Swapping side chains on a minibinder for a glutamate synthase domain-containing protein

The target, from Candidatus Roizmanbacteria: MAPQYNPYKAKNSEEKALAEAFAKVQTTQESLNLLRDLLTPKELEEFGRRFEIAKLLETTDMSYEAIAKKMKTSTTTVTRVALWLNNGSGGYKKVLDRLEKV

The starting binder, 78 residues long: GESLFMKVLKRAAGLNELVKEYAKLGLDEEIMSKVRVKILDIVQEHDDEDISEETYEDIMEKFDELEKFMKNLFKAAQ

In silico complex, binder last:
Amino acid sequence: MAPQYNPYKAKNSEEKALAEAFAKVQTTQESLNLLRDLLTPKELEEFGRRFEIAKLLETTDMSYEAIAKKMKTSTTTVTRVALWLNNGSGGYKKVLDRLEKV
Amino acid sequence: GESLFMKVLKRAAGLNELVKEYAKLGLDEEIMSKVRVKILDIVQEHDDEDISEETYEDIMEKFDELEKFMKNLFKAAQ
């Protein structure tokens, strides 16, 4: 059976080190602190929006238009998130699956 | 009007569905996975969703080449 996803491979040592750092984070507060140190407030807001869109797409039957309205964004943005959710490296789905099992 | 980037995203989604279809029909899984990744890489090269018509046409040409590649591979496998 063919795998549904092709895991992303780090392109350089900096990317790998960053991924390893996130793998060492153990609490929500640690995650938030690291994200805040790495990202501007605008970037953090946008990444949070993308994650919530992915969650709505995976866990509800809301239309793309309804999600865009709820998240105060465009259907283009929702469509882009859906493309990666369904065809990407499996990162969204793996994390979302773990969150549901809590 | 639908933006040029929305048209790109819709085309990419359609191509990824075609990749899934060919994988189900027995085409080489590693090749299909590489095509899927390439489709996403082409989209990811464009952070700015406000793309020019020239950029749009370049992207669509790359997608056309990938679609032709898959169709030719499928015909050869029959």

The site centred on the target's helical residues T75, T76, T79, R80, L83, W84, N86 and N87, flanked by loop residues Y5, P7, Y8, S74 and G88. From the binder's first helix, F5, M6 and L9 covered the threonines and R80, while A12 met L83 and N16 met N87. From its second, L40, V43 and Q44 gathered around the target's L83 and W84. All structures and binding effects here were computed, not measured.

Predicted affinity following N16A/D47Q/E49D turned out higher. Binder E49 had only grazed the target's T76, T77 and R80, whereas the shorter aspartate settled against T76 and formed a salt bridge with R80. A16 kept the contact with target N87, and Q47 brushed R50 and R80. The salt bridge was a plausible cause, though not tested alone. This candidate became the working design.

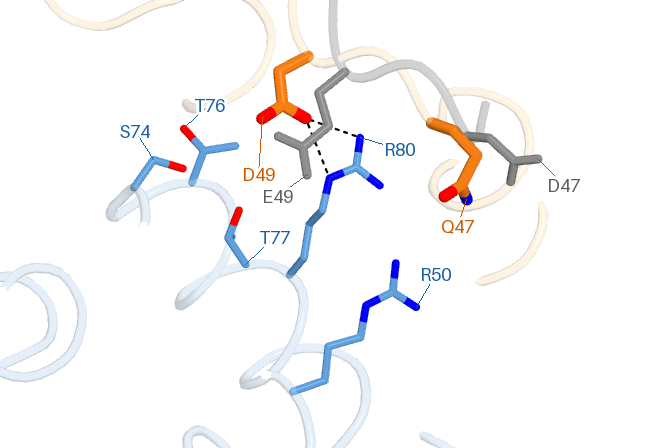
E49D and D47Q near target R50, T76 and R80, with old side chains gray, new ones orange and target residues blue. Throughout, dashed lines are the polar contacts of just the one model drawn; the description keeps to bonds found in a majority of the models.

When V37A/L40F/Q44Y was applied, predicted binding went down sharply, and the binder could not be placed reliably. Its V37 had touched target P7, L40 had lain across L83, W84 and N87, and Q44 against W84. Two new aromatic rings may have crowded the tryptophan.

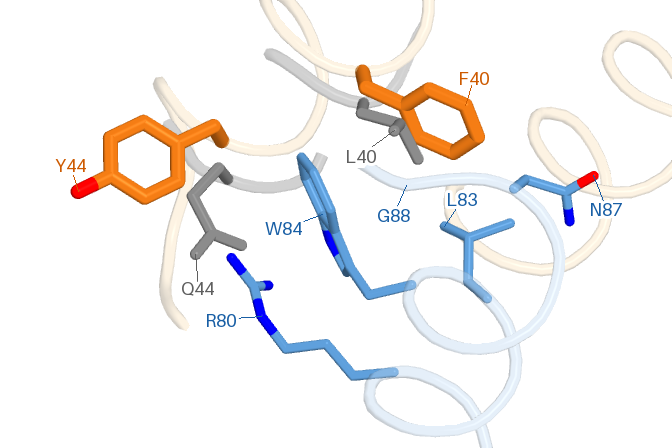
L40F and Q44Y beside target L83, W84 and N87.

The model said M6N/A16Y/D49Y greatly weakened the interface, leaving no trustworthy complex. Binder M6 had covered target T75, T76 and T79, and A16 had sat against N87. Tyrosine at 49 gave up the charge that paired with R80, but the damage could have come from any of the swaps.

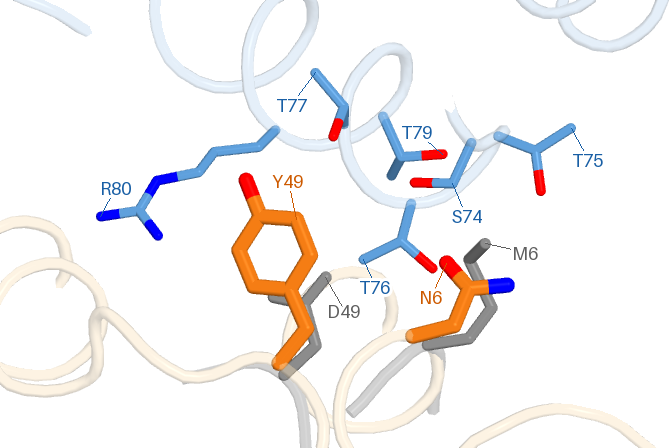
D49Y and M6N with target T75, T76, T79 and R80.

The thing to know about E30R/L40R/H46N was that it severely weakened the predicted interaction. No convincing arrangement emerged. Binder E30 had touched target Y5, and the backbone of H46 had hydrogen-bonded to R80. I suspect L40R most, since it brought a charge to the greasy surface of L83 and W84.

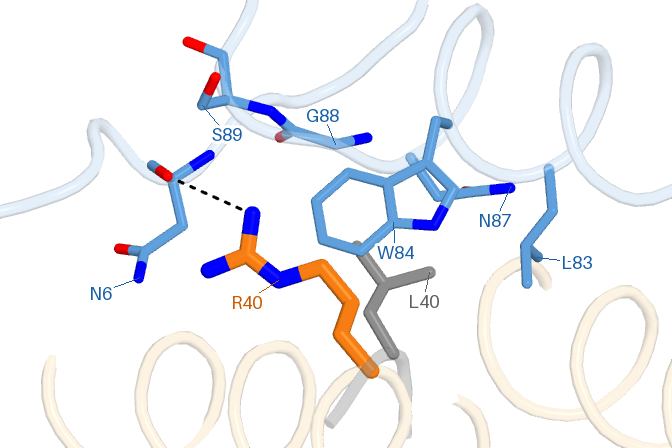
L40R among target L83, W84 and N87.

The binder was next changed by F5M/L40M/V43P, and what followed was a predicted enhancement. Its M5 reached target T76 as well as R80, and M40 kept the leucine's partners. P43 traded valine's contact with L83 for a backbone hydrogen bond to R80, necessarily through its carbonyl, as proline has no amide hydrogen. Elsewhere, binder K20 gained a hydrogen bond to N87, K34 met Y5 and V37 met Y8, while R36 drew back from N87. That spread suggested a small reseating of the binder. All three swaps entered the working design.

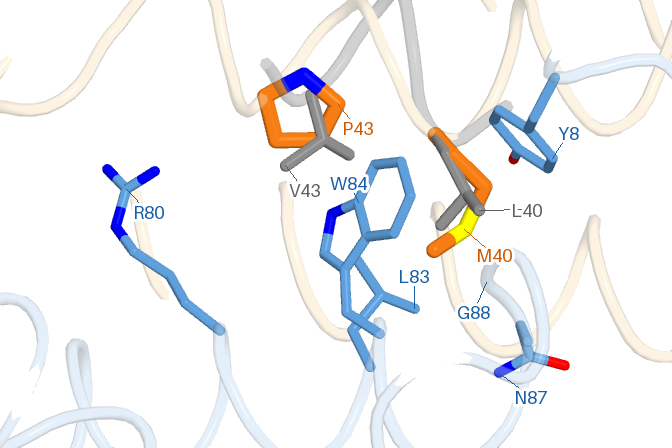
L40M and V43P with target R80, L83, W84 and N87.

S33E/P43G/Q47L was a heavy loss for predicted binding, with no dependable placement. Binder S33 had fitted against target Y5 and P7, P43 had bonded to R80, and Q47 by now had a hydrogen bond to R50. Leucine's side chain cannot make such a bond, glycine may have loosened the helix end, and glutamate may have been too large.

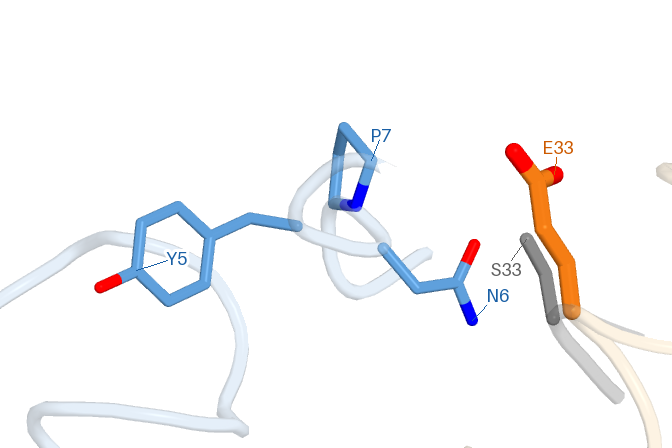
S33E next to target Y5, N6 and P7.

Affinity following L9E/A12S/K34P was predicted to be far lower, and the docking was uncertain. Binder L9 had rested on target T76, T79 and R80, A12 on L83, and K34 on Y5. The swaps made two nonpolar contacts polar and put a proline inside the second helix, and either could have been costly.

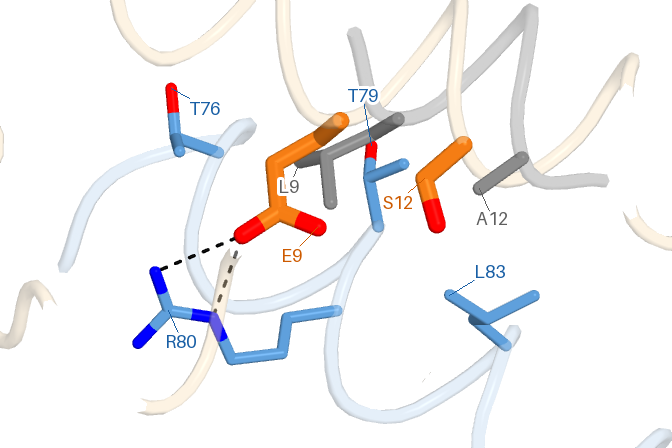
L9E and A12S facing target T76, T79, R80 and L83.

With A16V/M40E/D41S applied, computed binding fell steeply. Binder E40 found a hydrogen bond to target Y8 and still touched W84 and N87, but let go of L83. So did A12, and M6 lost T76. V16 stayed against N87, while S41 lost a faint contact with W84. The new bond apparently could not make up for uncovering L83.

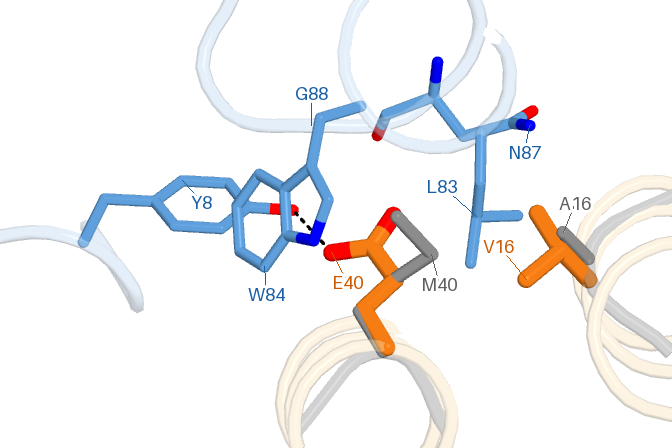
M40E and A16V with target Y8, L83, W84 and N87.

According to the model, M6F/E30F/M40S badly weakened the interface, and no reliable complex formed. Rings replaced binder M6 over the target's threonines and E30 beside Y5. Serine at 40 was probably too short and polar to cover L83 and W84 as methionine had.

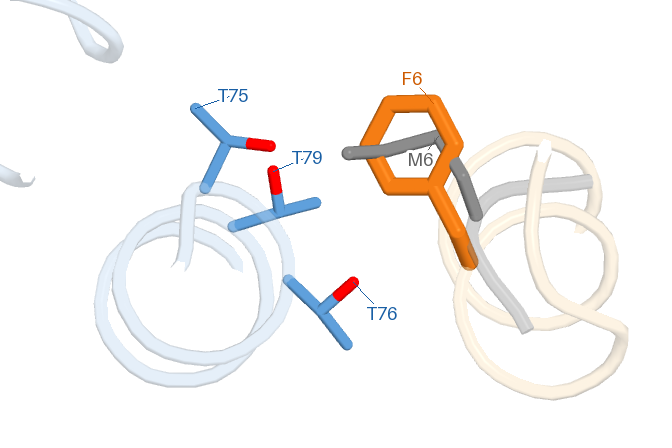
M6F over target T75, T76 and T79.

The point about G1S/E30K/R36N was that it strengthened the predicted interaction. Binder R36 had only skimmed target N87, but the compact asparagine hydrogen-bonded to its backbone, and binder K20 added a bond to the backbone of N86. K30 lay against Y5 as glutamate had, and residue 1 still had no lasting contact. The new bonds were the likeliest explanation, and the trio was carried into the working design.

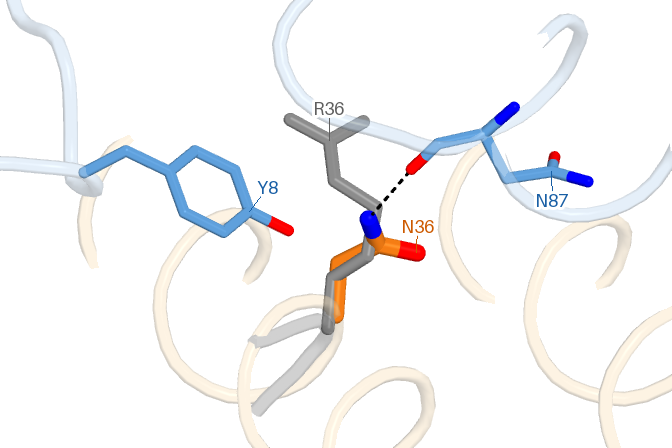
R36N near target Y8 and N87.

Then came L27A/S33E/L73V, and what followed was a predicted impairment. Binder S33 had nestled against target Y5 and P7, while glutamate only brushed Y5. This second setback involving S33E suggested that a small residue suited the spot. Positions 27 and 73 made no regular target contact, but trimming those leucines could have affected the fold.

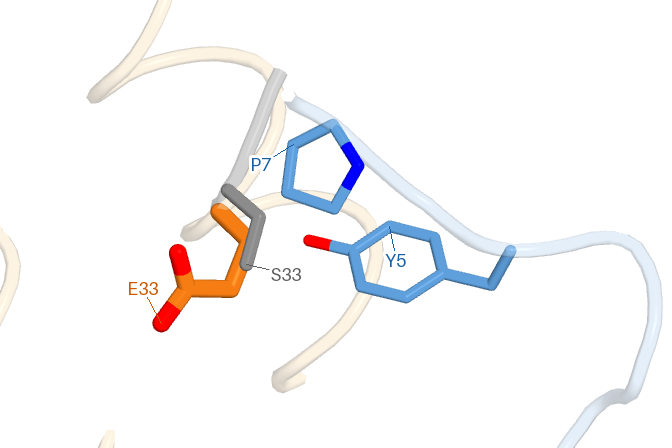
S33E alongside target Y5 and P7.

M6L/A23I/E57N was roughly neutral for predicted binding. Binder L6 kept target T79 but not T75 or T76, and binder E17 gained a hydrogen bond to N87 as K20 lost one. Positions 23 and 57 stayed out of the interface. Methionine's full reach at 6 therefore seemed dispensable in this setting, but the working design stayed as it was.

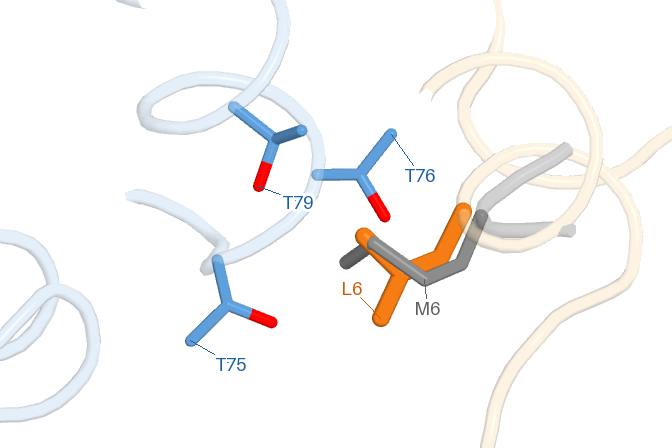
M6L against target T75, T76 and T79.

Predicted affinity after M6H/K30L/M40I turned out much lower, with no credible binding geometry. Histidine replaced the binder's methionine over the target threonines, and leucine its lysine at Y5. Isoleucine kept position 40 hydrophobic, so if that swap was responsible, its branching near the backbone may have fitted L83 and W84 poorly.

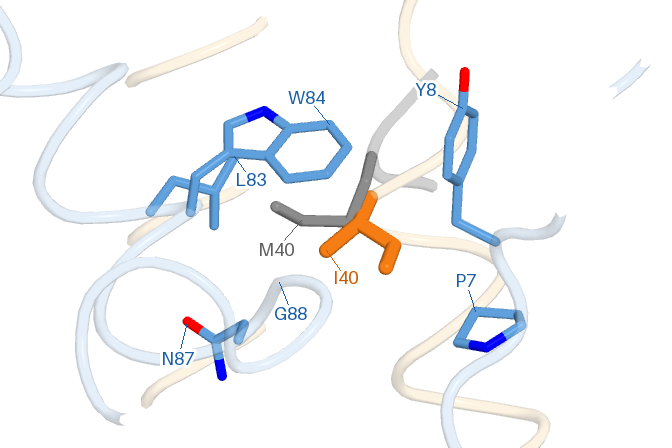
M40I with target L83, W84 and N87.

Once L9M/D41N/D49A was applied, modelled binding dropped a long way. In the working design, binder D49 hydrogen-bonded to target S74 and touched T76, and alanine did neither. N41 lost a slight contact with W84, and M6 lost T75. M9 added T76 to leucine's T79 and R80, and P43 gained L83, but these evidently did not compensate.

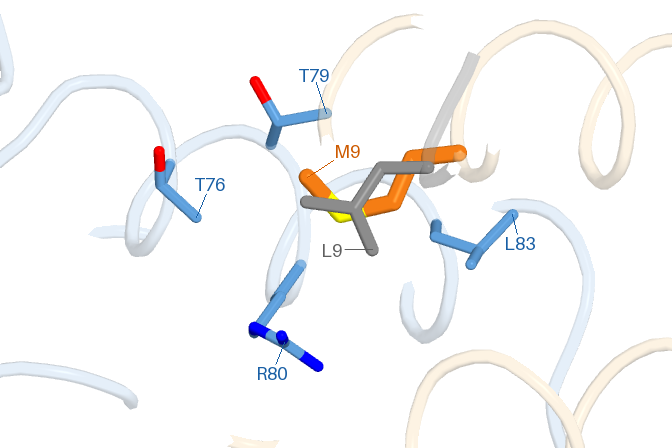
L9M amid target T76, T79, R80 and L83.

The model indicated that A12S/P43A/Q44L weakened the interface. Binder S12 still touched target L83, and L44 spread from W84 onto R80 and L83. However, A43 lost proline's backbone hydrogen bond to R80, and M5 lost that arginine too, although the backbone of Q47 picked up a bond to it. The rearrangement around R80 may have outweighed the added hydrophobic contact.

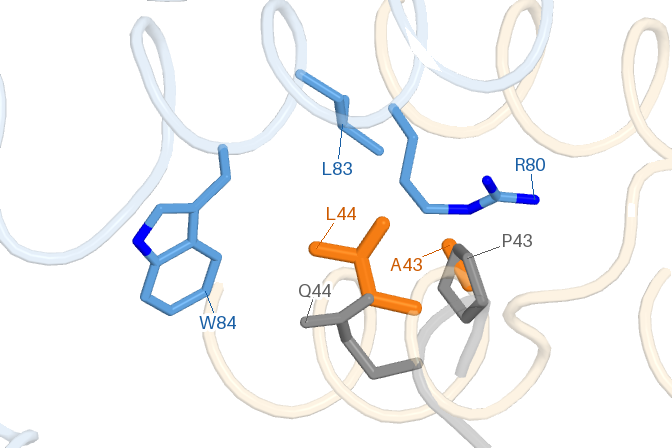
Q44L and P43A near target R80, L83 and W84.

What mattered about L9M/K30R/Q47H was that it greatly weakened the predicted interaction. Binder M9 again added target T76 and P43 again met L83, while M5 lost R80. R30 stayed on Y5, and H47 lightly touched R50 and R80. These modest shifts did not explain so large a drop, though L9M had now featured in two.

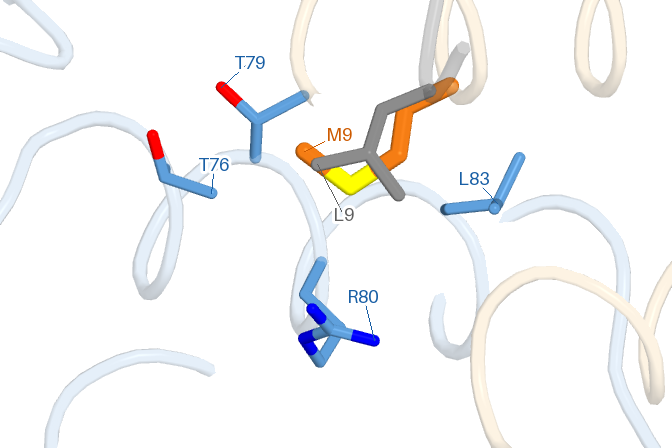
L9M beside target T76, T79, R80 and L83.

The best design overall was the tenth candidate, carrying G1S/F5M/N16A/E30K/R36N/L40M/V43P/D47Q/E49D. It was predicted to bind far better than the start, with a confidently modelled interface.

Its sequence: SESLMMKVLKRAAGLAELVKEYAKLGLDEKIMSKVNVKIMDIPQEHQDDDISEETYEDIMEKFDELEKFMKNLFKAAQ

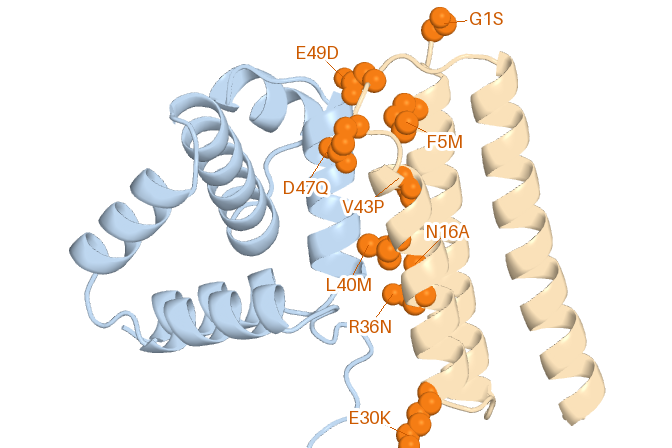
The final complex, target pale blue and binder pale orange, with side chains that differ from the start as orange spheres.

Because the swaps always came in groups, each positional preference remained an inference. At the centre, the predictions favored methionine or leucine at binder position 40 over the target's L83 and W84, supported by A12 and Q44. Over the threonines and R80, they favored nonpolar side chains: methionine at 5, methionine or leucine at 6, and leucine at 9. Around that core, they favored hydrogen bonds from binder K20 and N36 to target N86 and N87, from the backbones of P43 and H46 to R80, and from a short aspartate at 49 to S74. Alanine suited position 16 beside N87, and a small serine at 33, along with K30, K34 and V37, suited the target's Y5, P7 and Y8.

The changes to avoid, on these predictions, were charged, small polar, aromatic or beta-branched residues at binder position 40, asparagine or rings at 6, glutamate or methionine at 9, serine at 12, glutamate at 33, and removal of P43 or D49.